# Nanobody variants against an Actinomycetaceae cold-shock DNA-binding domain protein

Target, a cold-shock DNA-binding domain protein from Actinomycetaceae: MPTGKVKFFDEKKGFGFIAGDDGAEVYFAASALPVGARVRAGTRVEFGVAETRRGPQALTVTPKAKVESLARKNRRKPEAMVPIVEDLIKILDKSSTQLRRGRYPDGGHRIAAALRALADDFDA

Starting nanobody, numbered sequentially along the chain: QLQLVESGGGLVQAGGSMRLSCAASRNIEDFLMGWHRQAPGKQRELVAKIFDDSIEYADSVKGRFTISRDNTKNTVYLQMNSLKVEDTAVYYCAASDFKTLRRYWGQGTQVTVSS

Computed backbone of the complex, before any changes:
């Protein structure tokens, strides 16, 4: 099933949009949520898409809150993260200089892995 | 876990040379490795760091110090030439592991430069 994040949800009007991980925006009505479920901007979801006469719509939307909650609980303290982030900033600054000279950095896949780890930590 | 053990420090006369080594307990290829130093009464400061092919030096040591590493021996080196009294400090090896978002430090080795 596709995954993404709720872009917004209007409780009064009973609808919202999902920003899919593939870049698509998909409409959903409140009825697509499990009974009693609440979502907000940033809630990660799995969703089932159907084609309708008005275009694609998510007919089922299931929140994935448990995974995000565990990752947040396991975060390191902000103070411990500062030197890691500072090291990454310096690496990216050097990479920008290399790109201006027409070269990609040779360690691109290692840089990418570091950025993914940081993104997962921030998005917890 | 990663353990770092520095060696090679000691007493040297100004103008002399010294090579520090930092032995790691496991492979360091994917780590950002660095040397920091702390002089008496001062804050710890970056000396040099290396990540893949990217090397950075503090302005105060450029042209005199060279960081290198040997991934087959899990060791990082700091070659220090043209030493000055102001280079006197405890030198620490550091590693940043981006997979676990952790920083590791060695216990330090004293470098004393006499005039």
């Amino acid at each position: 099933m596709p995954t993404g994040k709720v872009k917004f949800f209007d409780e009064k009007k009973g609808f919202g949009f999902i920003a899919g991980d593939d870049g698509a925006e998909v409409y959903f009505a409140a009825s697509a949520l499990p009974v009693g479920a609440r979502v907000r901007a940033g809630t990660r979801v799995e969703f089932g898409v159907a084609e309708t006469r008005r275009g694609p719509q998510a007919l089922t939307v299931t929140p994935k809150a448990k995974v995000e909650s565990l990752a947040r609980k396991n975060r390191r303290k902000p103070e411990a993260m500062v030197p890691i982030v500072e090291d990454l900033i310096k690496i990216l600054d050097k990479s920008s200089t290399q790109l201006r000279r027409g070269r990609y950095p040779d360690g691109g896949h290692r840089i990418a892995a570091a950025l993914r780890a940081l993104a997962d930590d921030f998005d917890a | 876990q990663l353990q770092l053990v520095e060696s090679g420090g000691g007493l040297v006369q100004a103008g002399g040379s010294m090579r520090l080594s930092c032995a790691a307990s496991r492979n360091i290829e994917d780590f950002l490795m660095g040397w920091h130093r702390q002089a008496p009464g001062k804050q710890r400061e970056l000396v040099a760091k290396i990540f893949d092919d990217s090397i950075e030096y503090a302005d105060s040591v450029k042209g005199r110090f060279t960081i290198s590493r040997d991934n087959t021996k899990n060791t990082v080196y700091l070659q220090m030439n043209s030493l000055k009294v102001e280079d006197t400090a405890v030198y620490y090896c550091a590693a940043s592991d981006f997979k676990t978002l952790r920083r590791y430090w060695g216990q330090g080795t004293q470098v004393t430069v006499s005039s």

All structures and binding effects described here come from computational prediction, not from experiment.

## CDR contacts at target Arg110 and Asp87

The first candidate carries F51D in CDR2, where the binder's Phe51 rests against target Ile91 and Arg110. Predicted binding is reduced relative to the starting design. The complex cannot be modelled reliably, but a short, charged aspartate is probably a poor cover for the nonpolar Ile91.

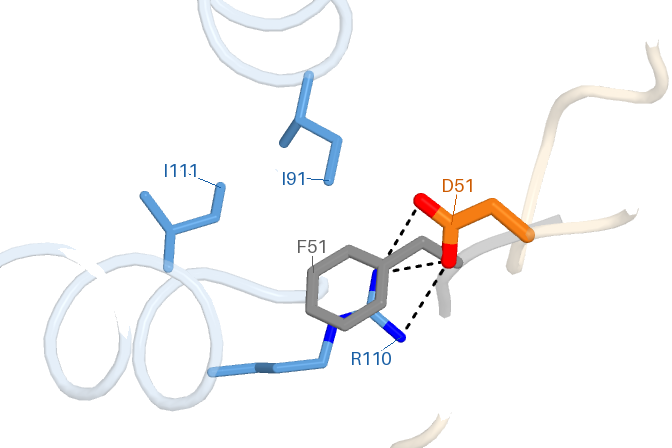
F51D beside target Ile91, Arg110 and Ile111, with the old side chain in gray, the new one in orange and target residues in blue. Here and below, any dashes link polar atoms that lie close in one sampled model; the text counts only contacts that most of the models share.

E29L replaces a CDR1 glutamate that lies against target Arg110 and forms a salt bridge with it. Predicted binding is essentially unchanged, and Glu29 stays. Leucine keeps the contact without the charge pair, suggesting that this salt bridge is dispensable.

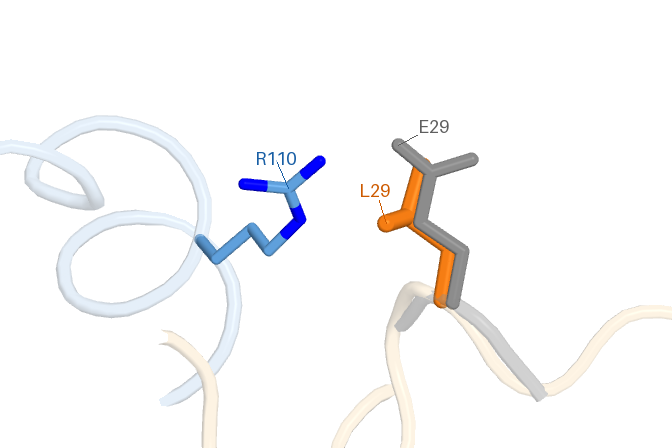
E29L next to target Arg110.

In CDR3, R103A removes an arginine that pairs with target Asp87. The candidate comes out behind in the prediction. Its placement on the target is uncertain, though loss of the salt bridge is a plausible cause.

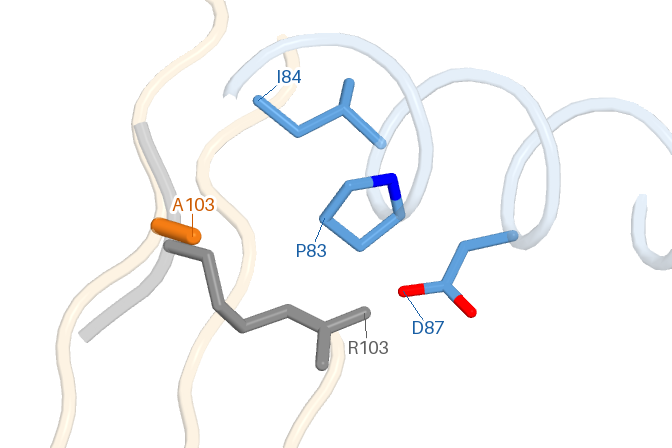
R103A with target Pro83, Ile84 and Asp87.

D52E lengthens a CDR2 aspartate that hydrogen-bonds to the backbone of target Gly107 and forms a salt bridge with target Arg110. The prediction is about level, so Asp52 is retained. Glutamate touches both residues and preserves the salt bridge, which may be why the extra length is tolerated.

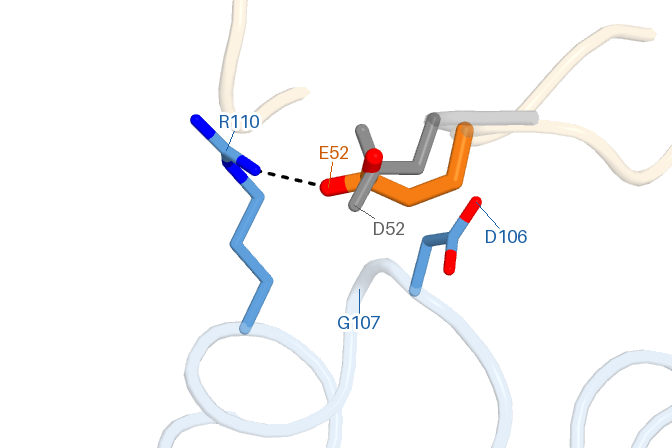
D52E with target Asp106, Gly107 and Arg110.

## CDR3 at the Arg76 loop and neighbouring helices of the target

T100E alters a CDR3 threonine that only grazes target Arg76. Predicted binding is improved, and this candidate becomes the working design. Glu100 also makes little contact with Arg76, while binder Leu101 gains a contact with target Leu118. Longer-range attraction to the arginine may contribute, but the contacts give no clear explanation.

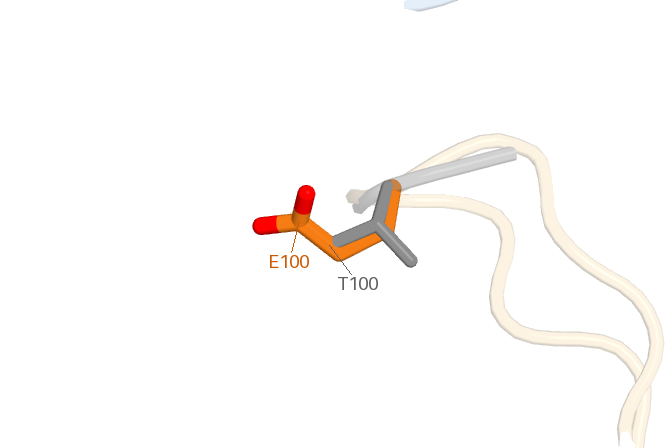
T100E, with no target residue near enough to be drawn.

F98S shrinks the binder's Phe98, which sits among target Ile84, Asp87, Leu88, Ile91 and Ala114. The mutation is predicted to weaken binding sharply. No dependable binding geometry emerges; serine presumably leaves this largely hydrophobic patch unfilled.

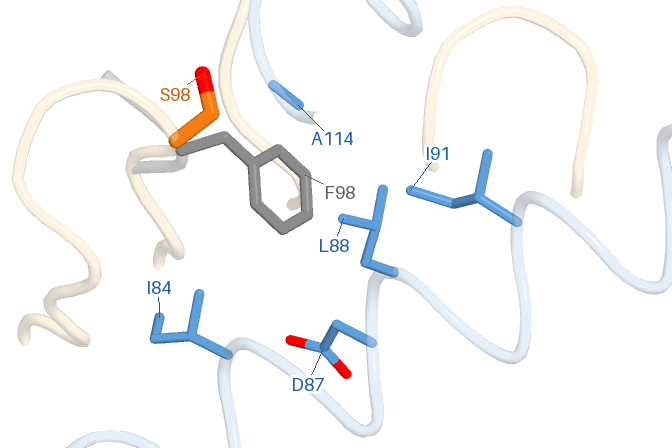
F98S laid onto the earlier design's pose, with target Ile84, Asp87, Leu88, Ile91 and Ala114.

The binder's Ser96 hydrogen-bonds to target Asp87, and S96L exchanges it for leucine. This candidate falls far behind in the prediction. Its contacts cannot be assigned with confidence, but leucine lacks the hydroxyl and probably crowds the aspartate.

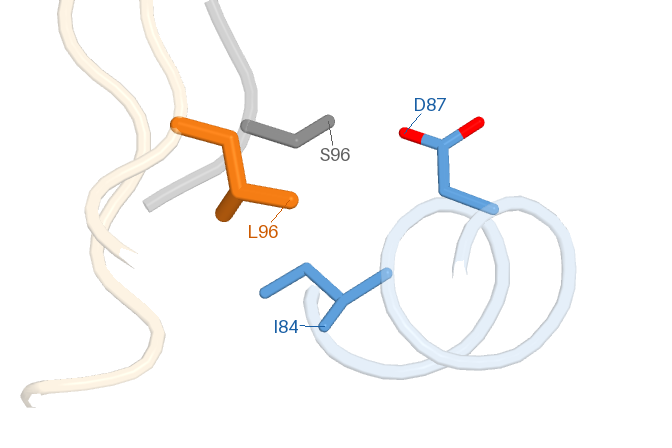
S96L beside target Ile84 and Asp87.

R102E reverses the charge of the binder's Arg102, which lies against target Arg76 although both are positive. Predicted binding is reduced. Glu102 keeps the contact and adds a salt bridge to Arg76, while binder Leu101 loses touch with target Leu118. The local contacts do not explain the result, since the new charge pair looks favorable on its own.

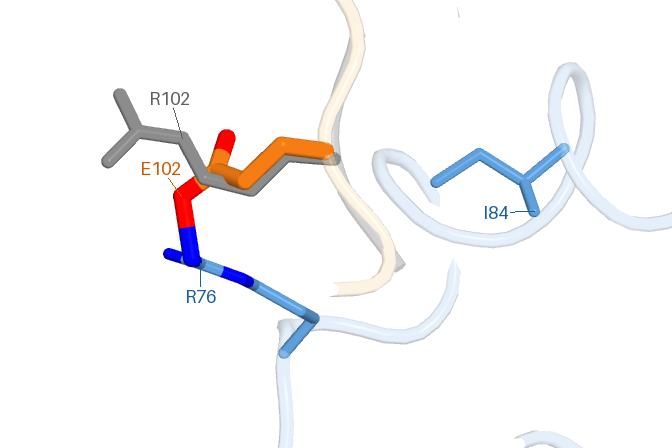
R102E with target Arg76 and Ile84.

F98W enlarges the binder ring that occupies the patch around target Ile84, Leu88, Ile91 and Ala114. Predicted binding is greatly reduced, and the nanobody has no well-defined position on the target. Taken with the serine variant, this suggests a site closely matched to phenylalanine in size and shape.

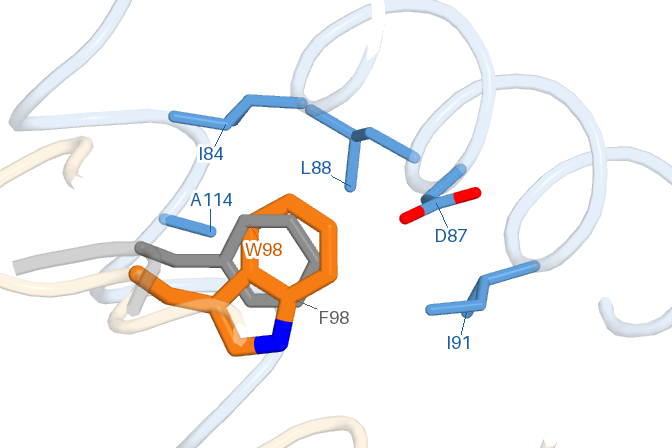
F98W among target Ile84, Asp87, Leu88, Ile91 and Ala114.

## The CDR2 side and the CDR3 edge

S54I changes a CDR2 serine that scarcely reaches target Lys94. The candidate comes out ahead in the prediction, and Ile54 joins Glu100 in the working design. Isoleucine packs against target Ile91 and Lys94, probably supplying nonpolar surface that serine lacks. Next door, binder Asp53 gains a hydrogen bond to target Gln98 and a contact with target Asp106. Binder Asp52 trades its hydrogen bond to target Gly107 for simple packing, and binder Leu101 no longer meets target Leu118.

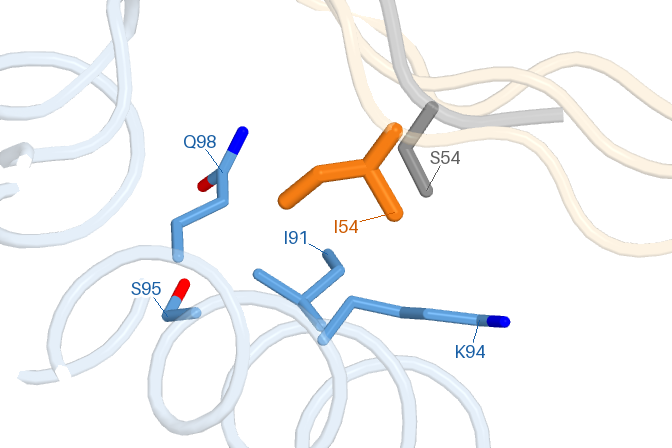
S54I with target Ile91, Lys94, Ser95 and Gln98.

R102Y puts an aromatic ring in place of the CDR3 arginine lying against target Arg76. It is predicted to weaken binding substantially. The modelled complex is too uncertain to show why. With glutamate also behind, arginine's length or flexibility may matter more here than its proximity to a like charge.

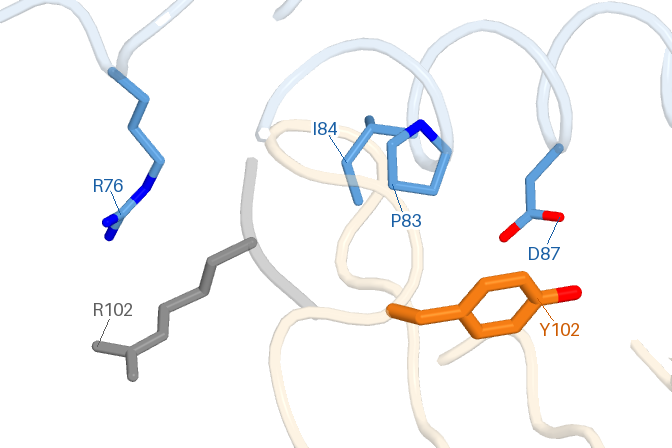
R102Y laid onto the earlier design's pose, with target Arg76, Pro83, Ile84 and Asp87.

I54T substitutes a smaller, more polar residue for the binder isoleucine touching target Ile91 and Lys94. Predicted binding is reduced. Threonine reaches only Lys94, binder Asp53 loses its hydrogen bond to target Gln98 and its packing against target Asp106, and a backbone hydrogen bond from binder Glu100 to target Arg76 disappears. Serine and threonine both trail isoleucine, pointing to a preference for hydrophobic bulk.

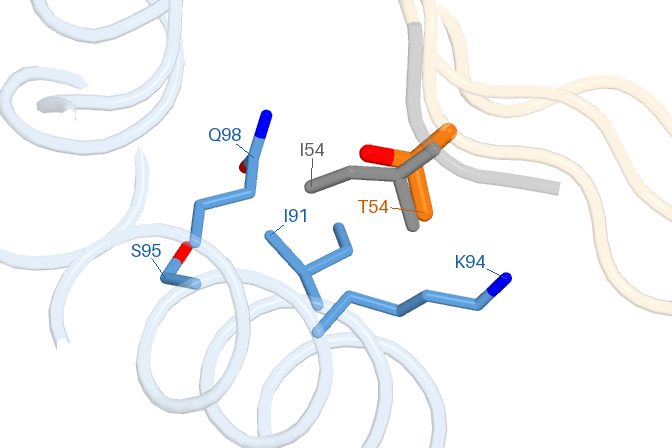
I54T with target Ile91, Lys94, Ser95 and Gln98.

D52L removes the charge from binder Asp52, which now touches target Gly107 and pairs with target Arg110. This candidate comes out behind in the prediction. Leucine contacts both residues but cannot form the salt bridge, and binder Asp53 stops packing against target Asp106. Because glutamate is tolerated, negative charge appears to be the useful property at this position.

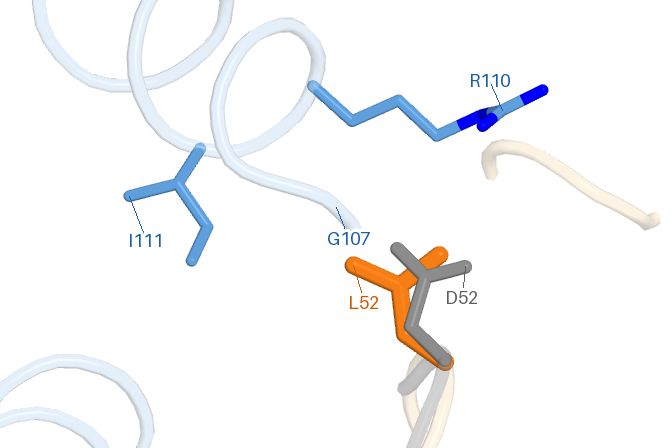
D52L beside target Gly107, Arg110 and Ile111.

E56I replaces a CDR2 glutamate that rests on target Lys90 and forms a salt bridge with it. The mutation is predicted to strengthen binding and is carried into the working design. Ile56 spans target Lys90 and Lys94, and binder Asp52 adds packing against target Arg110. Lysine has a long hydrocarbon stem, and covering these stems may be worth more than an exposed charge pair.

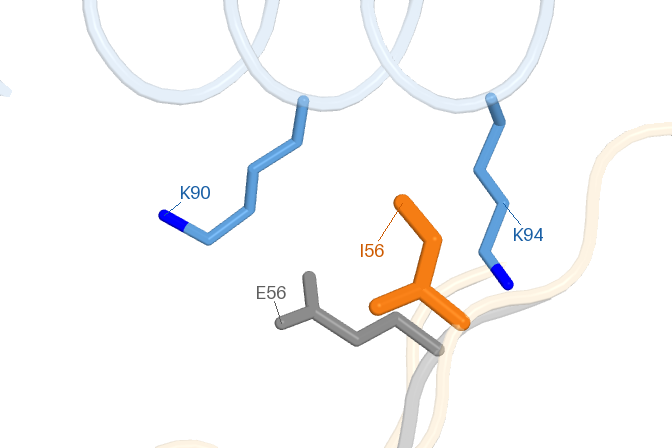
E56I with target Lys90 and Lys94.

## The centre of the interface at target Asp87 and Ile91

S96K places a positive charge where binder Ser96 hydrogen-bonds to target Asp87. Predicted binding is sharply reduced. No reliable arrangement of the two proteins is obtained; despite its complementary charge, lysine may be too large, as leucine appears to be.

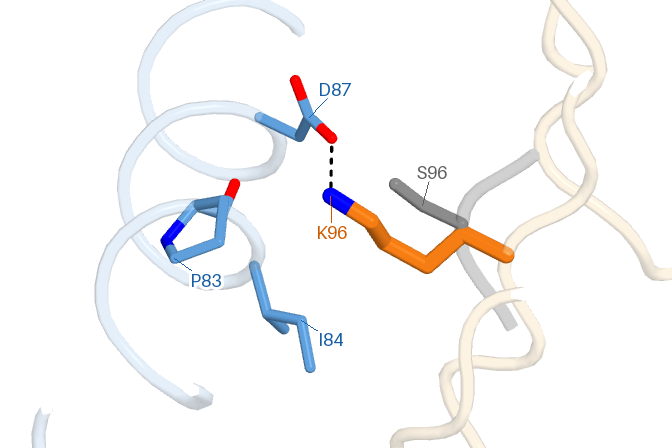
S96K with target Pro83, Ile84 and Asp87.

In CDR1, L32H changes a leucine packed against target Asp87 and Ile91. The candidate ends up far behind in the prediction. Histidine touches the same residues, while binder Ile56 loses contact with target Lys94. These small shifts hardly account for so large an effect, but burying a polar ring against Ile91 could be costly.

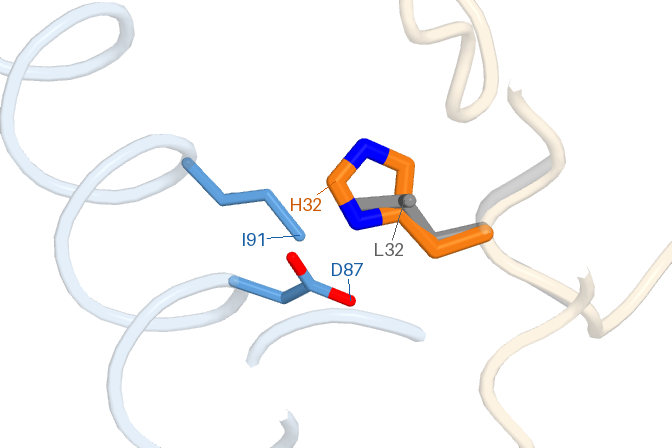
L32H next to target Asp87 and Ile91.

F51W enlarges binder Phe51, which in the working design contacts target Ile91, Arg110 and Ile111. Predicted binding is about the same, and phenylalanine stays. Tryptophan keeps those partners, although packing is lost between binder Glu29 and target Arg110 and between binder Phe98 and target Ile91. Either aromatic ring seems to provide the nonpolar cover that aspartate cannot.

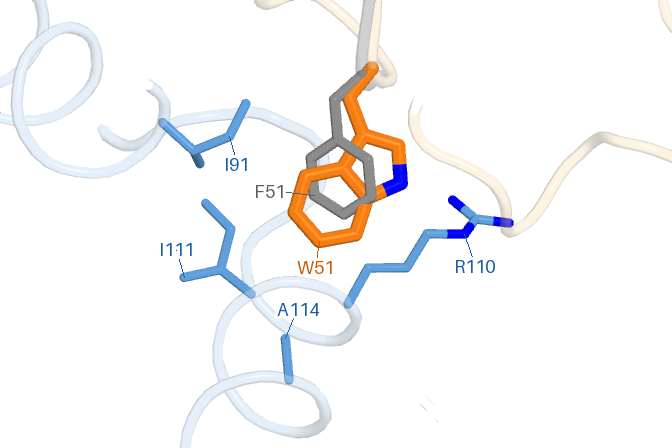
F51W among target Ile91, Arg110, Ile111 and Ala114.

S96R exchanges the binder serine that hydrogen-bonds to target Asp87 for arginine. It is predicted to weaken binding greatly. Arg96 forms a salt bridge with Asp87 and touches target Ile84, but its neighbours rearrange: binder Leu101 leaves target Asp121 and meets target Arg76 and Ile84, while binder Arg102 stops packing against Arg76. Binder Lys49 also loses contact with target Lys90. Every larger residue tried here fares poorly, which suggests a shortage of space.

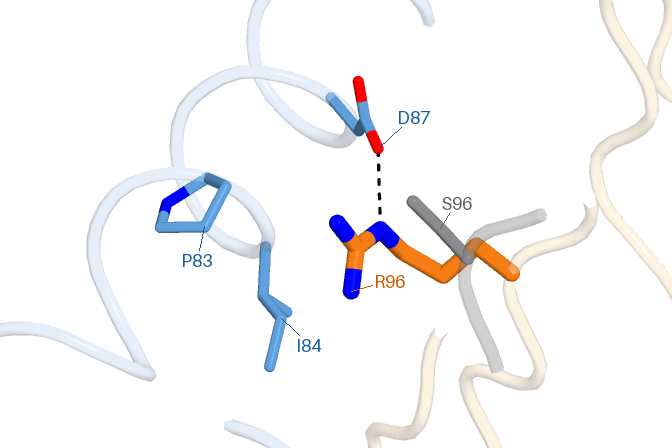
S96R with target Pro83, Ile84 and Asp87.

## The interface as a whole

The best design combines T100E, S54I and E56I, and comes out far ahead of the starting nanobody in the prediction.

Its sequence: QLQLVESGGGLVQAGGSMRLSCAASRNIEDFLMGWHRQAPGKQRELVAKIFDDIIIYADSVKGRFTISRDNTKNTVYLQMNSLKVEDTAVYYCAASDFKELRRYWGQGTQVTVSS

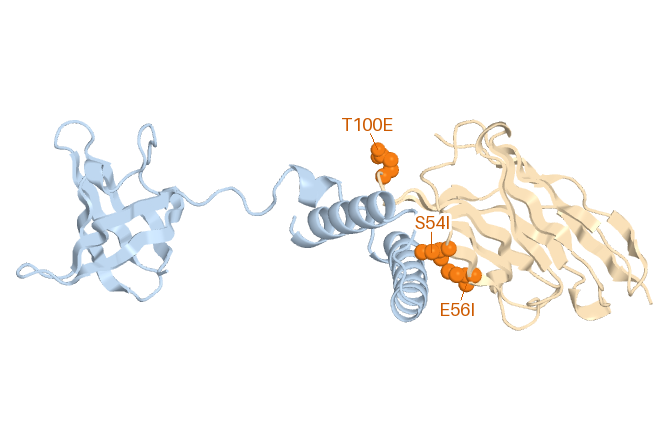
The whole final complex, with the target in pale blue, the binder in pale orange and the side chains that differ from the start as orange spheres.

The predictions favor a closely fitted core against the target helices around Asp87 and Ile91. On the binder, that means phenylalanine at 98, leucine at 32, an aromatic ring at 51 and a small hydrogen-bonding serine at 96. Beside this core, they favor hydrophobic isoleucines at 54 and 56, along the helix bearing target Lys90 and Lys94.

Charge is favored at particular binder positions: an acid at 52 for target Arg110, arginine at 103 for target Asp87, and glutamate at 100 near target Arg76. Binder position 29 can do without its charge, whereas 102 does best as arginine among the residues tried.

The changes to avoid, according to the predictions, are enlarging binder position 96, resizing the ring at 98, making 32, 51 or 54 polar, and removing the charge at 52 or 103. An added salt bridge alone is not enough, as those modelled at binder positions 96 and 102 both accompany weaker predicted binding.